# A minibinder series against a Hyphomicrobiales transmembrane protein

The surface this binder covers, on a transmembrane protein from Hyphomicrobiales, has three parts: an N-terminal loop leading into a short helix, one face of the following helix, and a later helix end with its adjoining loop. Nonpolar side chains lie among polar and charged ones.

Target sequence: MTQLEYDNIFEAITGDPIEAADLTLRSDLVNTLVAIFKERGWKNADIGAALDIPQSRVSELVRGKIAVLSVQKLFGYLAVLGYRFKPSLDGNHHVVCRVEEKQKEAA

Starting binder, 71 residues: PLFEAARLIRKLGKEGGLSEEMAEKIIEKLAEHPSIIQFKILAALEVLQAEKNPEKKKEVLEVVLVYLERQ

A model of the two together, with the target as the first chain:
Amino acid sequence: MTQLEYDNIFEAITGDPIEAADLTLRSDLVNTLVAIFKERGWKNADIGAALDIPQSRVSELVRGKIAVLSVQKLFGYLAVLGYRFKPSLDGNHHVVCRVEEKQKEAA
Amino acid sequence: PLFEAARLIRKLGKEGGLSEEMAEKIIEKLAEHPSIIQFKILAALEVLQAEKNPEKKKEVLEVVLVYLERQ
């Protein structure tokens, strides 16, 4: 009997580690966006206005319909909200990812 | 997210031949977890919805239960 070694449910769904990493990242980005929306007190209409997307897209996002939410699109939403991710290799040979935080600029 | 996750667990469980008792157990366990875990499982269930193999659906739902028990 294998103790479940999956800290990550997506590894159970697919045997392809690239696909699992993709799905894991989509899940993490969606959760991050939803947490931001909650922190800001945004309703679905506010989210749609802030991201300039239709309510059908907002519904997919807040429900976590990961199959239709690419990493590129999710990072794009974060960029609109003022968050930019900067992965790099530091001087101690560690892969690091820095986060730039900016408030969304007035249009 | 629990209501939507429960709906998918029942739907996918039926499609995969999972007993109703097991489906309800998964839902009950999911309800014990905070929303961040519930959103993660919902996202996984949405991806699983595209799976065509009924045995894979059942297998993954059983793995979801074990995952929730370990969190």

All structures and changes in binding described here are computed, and none has been checked by measurement. The binder meets the target mainly through its helices 3 and 4. Each candidate is made from the best design so far and compared with it.

## V63→Y

Binder V63, in helix 4, rests against target L4 and A12. If V63→Y were made, binding would probably stay about the same. The tyrosine reaches target M1, Y6, I9 and A12 and hydrogen-bonds to the Y6 backbone. There seems to be room for a ring, but the wider contact brings no predicted advantage, and valine stays.

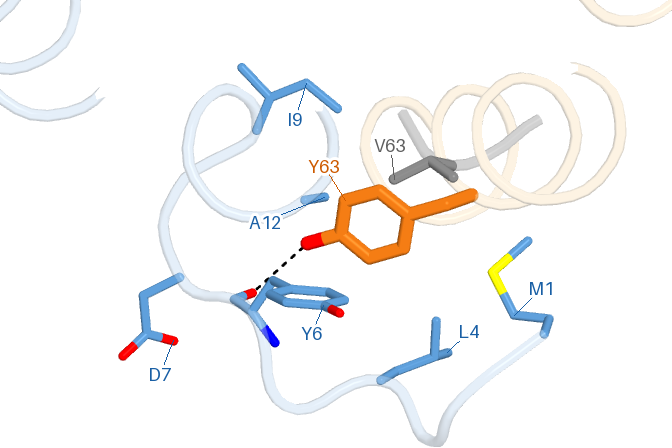
V63→Y near target L4, Y6, I9 and A12, with the old side chain gray, the new one orange and target residues blue. In every panel, a dashed line is a polar contact in that particular model; the description keeps to bonds found in a majority of the models.

## R70→P

R70, near the end of binder helix 4, only grazes target E5. Carrying R70→P, the binder is predicted to be essentially unchanged in binding. Proline makes no lasting contact with the target. It usually disrupts helices, but so near the terminus there is probably little to disrupt. The mutation is not kept.

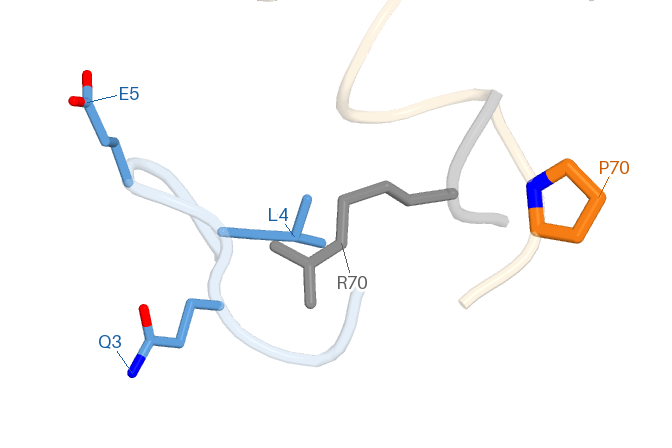
R70→P beside target Q3, L4 and E5.

## V66→L

Binder V66, also in helix 4, brushes target L4. The V66→L mutation is modelled as affinity-neutral. Leucine lies against target Y6, so it may simply exchange one small peripheral contact for another. The starting design remains the best so far.

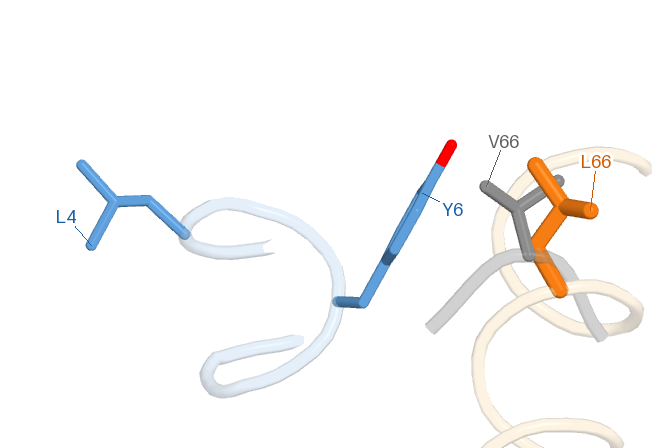
V66→L with target L4 and Y6.

## R7→E

R7 sits in binder helix 1 and has no persistent partner on the target. If R7→E reversed its charge, binding would probably be little affected. Glutamate finds no partner either, which likely explains the indifference. Arginine stays.

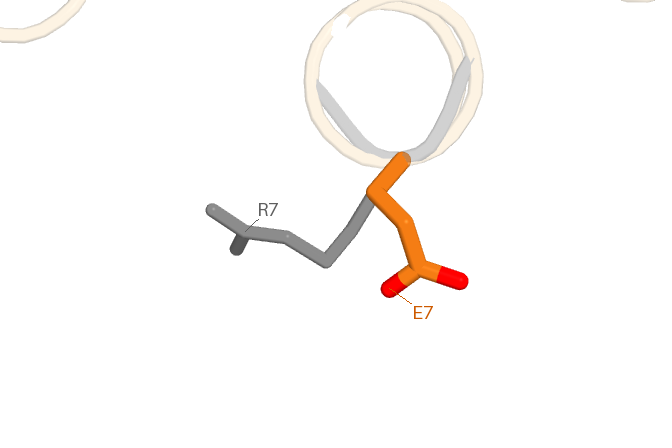
R7→E, with the old binder laid onto the new pose and no target residue near enough to draw.

## K40→L

Binder K40, in helix 3, lightly touches target D7, I9, F10 and S27. With K40→L, predicted binding is impaired relative to the best design so far. The variant cannot be placed reliably on the target, so there are no trustworthy contacts to explain the loss. It is set aside.

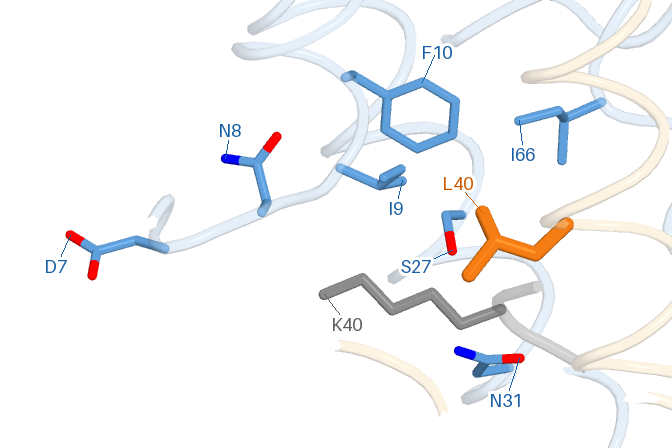
K40→L amid target D7, I9, F10 and S27.

## K40→I

The same binder lysine, at the fringe of target D7, I9, F10 and S27, now becomes isoleucine. This is computed to be an affinity-neutral change. Isoleucine settles against target F10 and S27. Since it too removes the charge, charge loss alone is unlikely to account for the leucine result. Lysine is retained.

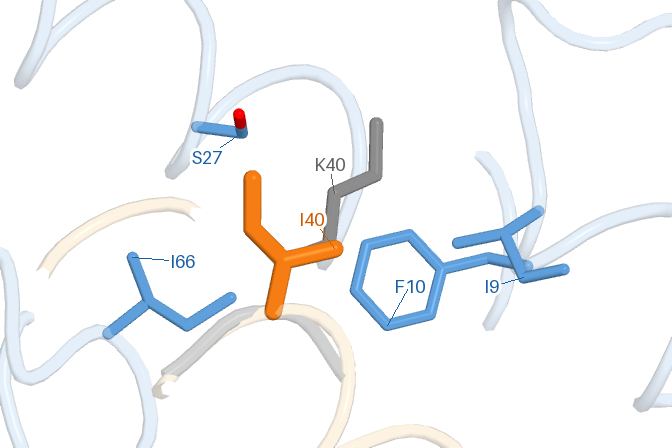
K40→I with target I9, F10, S27 and I66, the old binder laid onto the new pose.

## V47→N

V47, in binder helix 3, nestles against target L23 and I66. If V47→N were made, binding would probably be compromised. No dependable binding arrangement emerges for this candidate. A reasonable inference is that an amide, which needs hydrogen-bond partners, is poorly suited to these aliphatic neighbours. Valine stays.

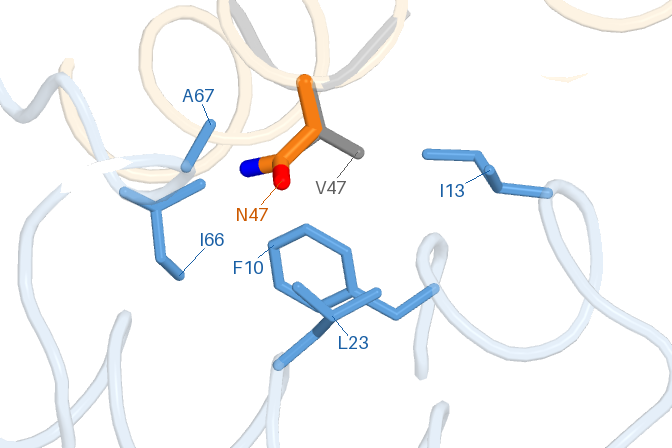
V47→N near target F10, L23 and I66, with the variant laid onto the earlier design's pose.

## E46→Y

Binder E46, in helix 3, forms a salt bridge with target R63 and leans on K65. Carrying E46→Y, the binder is expected to bind about as well as before. Tyrosine hydrogen-bonds to R63 and lies along both basic side chains, while binder F39 gains contact with target V30 and N31. These gains may just offset the lost ion pair. The mutation is not carried forward.

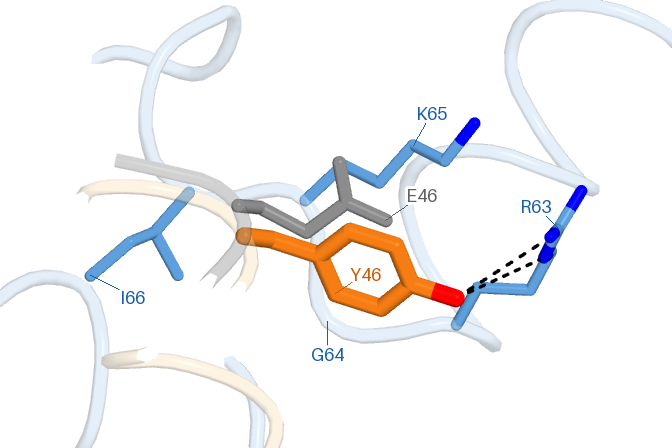
E46→Y beside target R63, G64, K65 and I66.

## A43→M

Binder A43, in helix 3, presents its methyl group to target I66. In the modelled complex, A43→M is a strongly affinity-enhancing change. Methionine keeps I66 and extends to target S27, V30 and G64. Nearby, binder I36 gains a backbone hydrogen bond to target N31, binder F39 meets target V30, and binder K40 forms a salt bridge with target D28.

The long, flexible side chain probably fills space that alanine leaves empty between the target's helix and loop, helping helix 3 seat more closely. This candidate becomes the best design so far.

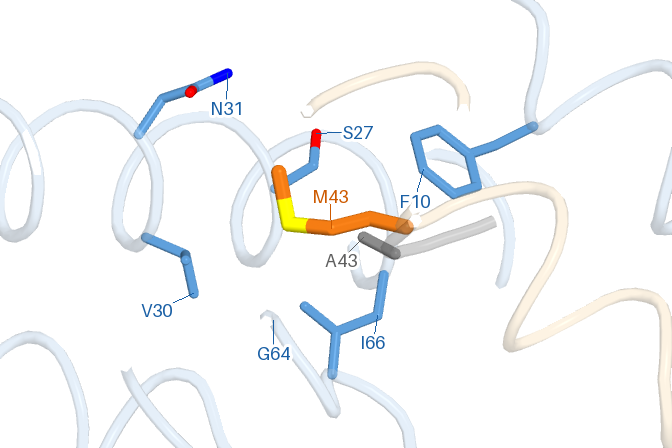
A43→M among target S27, V30, G64 and I66.

## E46→D

In the M43 design, binder E46 rests against target K65 and forms its salt bridge there. If E46→D shortened this side chain, binding would probably be improved. Aspartate makes the same interactions, so the contacts do not explain the gain. With one fewer rotatable bond, it may give up less freedom on pairing with the lysine. D46 joins M43 in the best design so far.

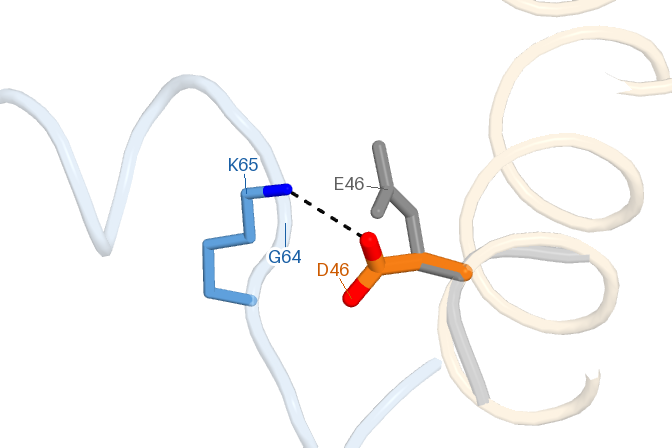
E46→D with target G64 and K65.

## K56→E/V63→L

Both mutations lie in binder helix 4. K56 hydrogen-bonds to the backbone of target A12 and lies against I13, while V63 now contacts target L4, Y6 and A12. Carrying K56→E/V63→L, the binder is predicted to be severely impaired in binding.

E56 only skims A12 and I13, L63 retains just A12, and binder V66 and R70 lose contact with target E5. Glutamate cannot donate a hydrogen bond to a backbone carbonyl as lysine can, and leucine may shift the target's N-terminal loop. Neither mutation is tested alone, so their shares are unknown. Both are dropped.

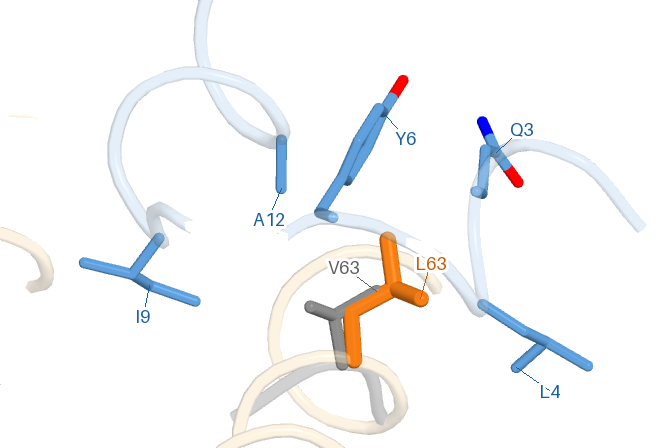
V63→L, one mutation of the pair, with target L4, Y6, I9 and A12.

## F39→R

The ring of binder F39, in helix 3, covers target V30, V34, R63 and G64. F39→R is predicted to be affinity-neutral. Arginine keeps contact with V34 and adds a hydrogen bond to target N31, which plausibly compensates for the reduced packing. Phenylalanine stays.

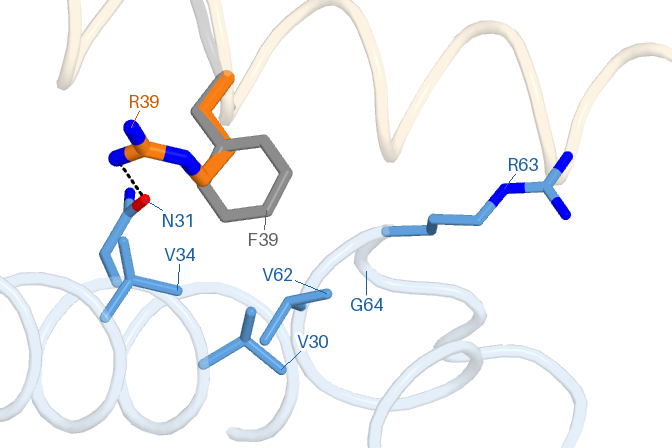
F39→R near target V30, N31, V34 and R63.

## I36→P/E59→M

Binder I36, early in helix 3, makes a backbone hydrogen bond to target N31, whereas E59, in helix 4, has no regular contact with the target. If I36→P/E59→M were introduced, binding would probably be strengthened.

P36 preserves the hydrogen bond, and M59 lightly touches target T2, Q3, L4 and A12. Binder K56 shifts its hydrogen bond from the backbone of target A12 to that of I13, and binder V60 gains contact with A12. Proline often suits the start of a helix, and methionine may help the target's N-terminus settle, but neither can be credited separately. Both enter the best design so far.

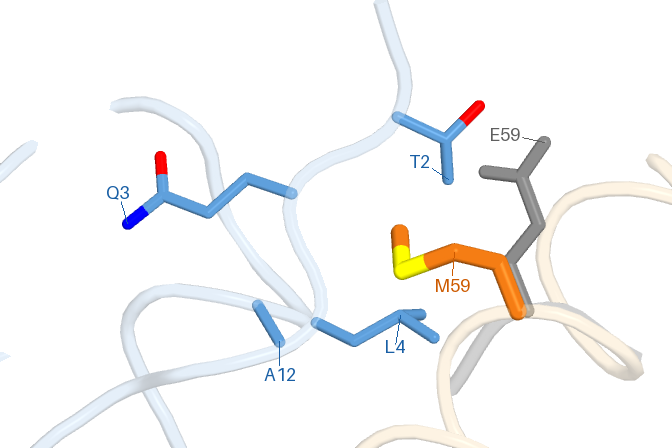
E59→M, one mutation of the pair, with target T2, Q3, L4 and A12.

## K40→Y

Binder K40 is now paired with target D28 in a salt bridge. With K40→Y, computed binding is about level with the best design so far. Tyrosine instead lies against target I9 and F10 and hydrogen-bonds to the I9 backbone. Binder A44, V47 and L48 gain contacts with target I9, F10 and I13, respectively. The new packing appears to balance the lost salt bridge, and lysine is kept.

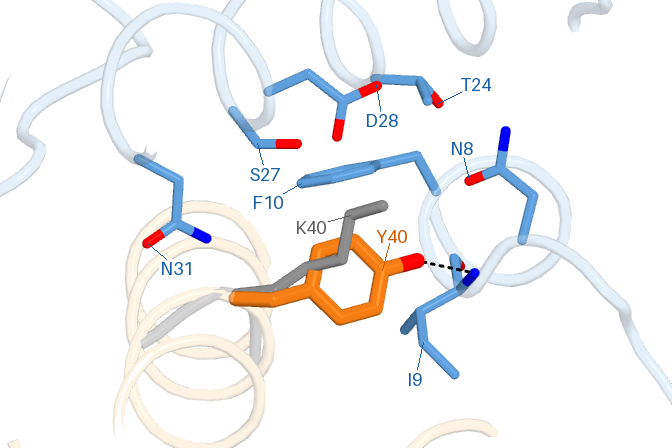
K40→Y with target I9, F10, S27 and D28.

## A44→E

Binder A44, in helix 3, sits against the ring of target F10. A44→E is modelled as an affinity-reducing change. Glutamate contacts target I9 and F10, and binder V47 and L48 reach target F10 and I13, but binder D46 loses its packing against target K65. Placing a carboxylate among nonpolar side chains likely costs more than the added contacts return. Alanine stays.

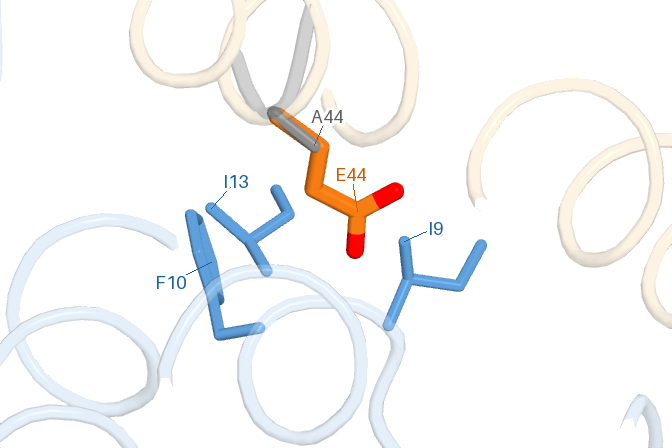
A44→E facing target I9, F10 and I13.

## D46→P

Binder D46 lies against target K65 and pairs with its charge. If D46→P were made, binding would probably be weakened. Proline holds no stable contact with the target, and binder V47 parts from target L23. Because tyrosine was tolerated here in an earlier background, the missing charge may not be the whole cause: proline probably also distorts the middle of helix 3. Aspartate is retained.

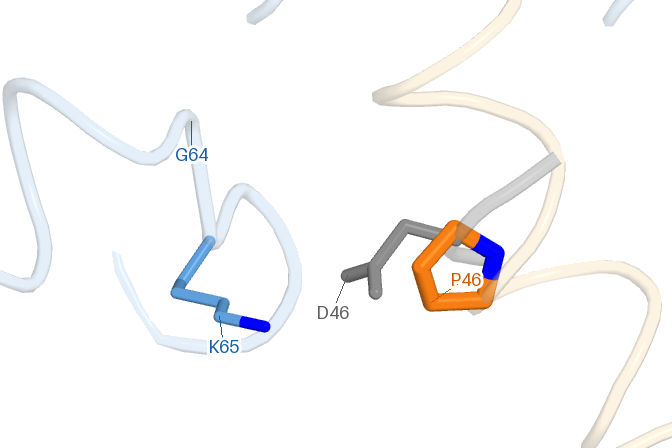
D46→P beside target G64 and K65.

## F39→T

Binder F39 still spans target V30, V34, R63 and G64. Carrying F39→T, the binder is expected to bind less well. Threonine touches only target N31. It seems too short to cover the patch or reach V34 as arginine does, and its β-branching is generally unfavorable in helices. The candidate is set aside.

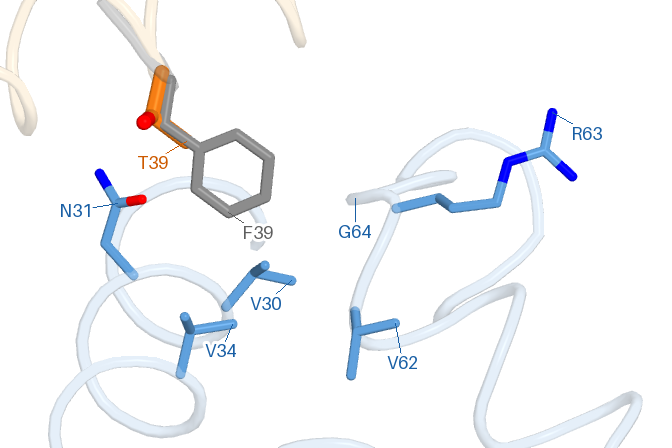
F39→T with target V30, N31, V34 and G64.

## L2→F/F39→M

Binder L2, in helix 1, makes no sustained target contact, while F39 lies over target V30, V34, R63 and G64. Together, L2→F/F39→M are computed to be affinity-neutral. F2 stays clear of the interface, and M39 rests on target N31 and R63. Methionine may be long enough to stand in for the ring, although the pair does not isolate its effect. Neither mutation is kept.

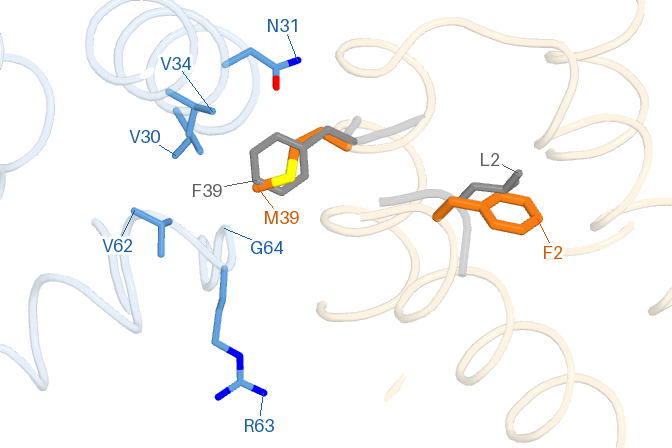
L2→F/F39→M, with target V30, N31, V34 and R63 among the residues drawn.

## The final design

The best design overall carries I36→P/A43→M/E46→D/E59→M. It is predicted to bind far better than the starting design, and its interface is modelled with confidence.

Final sequence: PLFEAARLIRKLGKEGGLSEEMAEKIIEKLAEHPSPIQFKILMALDVLQAEKNPEKKKMVLEVVLVYLERQ

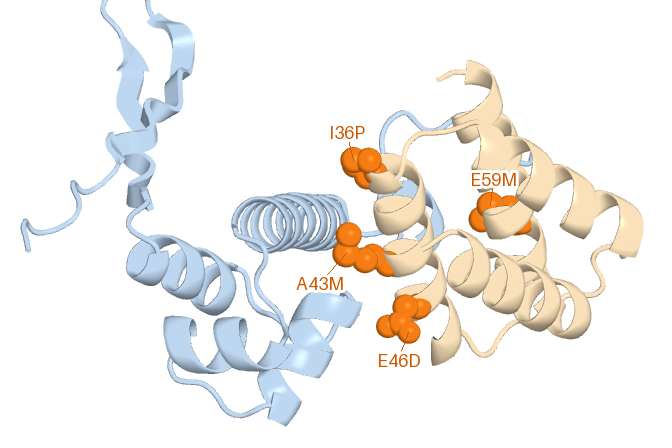
The whole final complex, with the target pale blue, the binder pale orange and the side chains that differ from the start as orange spheres.

## What this target wants from a binder

The predictions favor a largely nonpolar face on binder helix 3, with side chains sized to the available space. The clearest single gain is methionine at 43, reaching target S27, V30, G64 and I66. Around it, they favor alanine at 44 against target F10, valine at 47 against target L23 and I66, and a large or long side chain at 39.

At the margins, the favored design pairs binder D46 with target K65 and binder K40 with target D28. Aspartate is preferred to glutamate at 46, while tyrosine serves about as well as lysine at 40. On helix 4, binder K56 donates a hydrogen bond to the target backbone, and V60, V63, V64 and Y67 cover the patch around target I9, A12 and I13. Binder P36 and M59 are favored as a pair.

The predictions argue against glutamate at 44, asparagine at 47, threonine at 39, proline at 46, leucine at 40 and the K56→E/V63→L combination. The mutations tried at 2, 7, 66 and 70 show no benefit. Extra contacts alone do not ensure better predicted binding, so a side chain is best judged by both its fit and its chemical match to the surface it faces.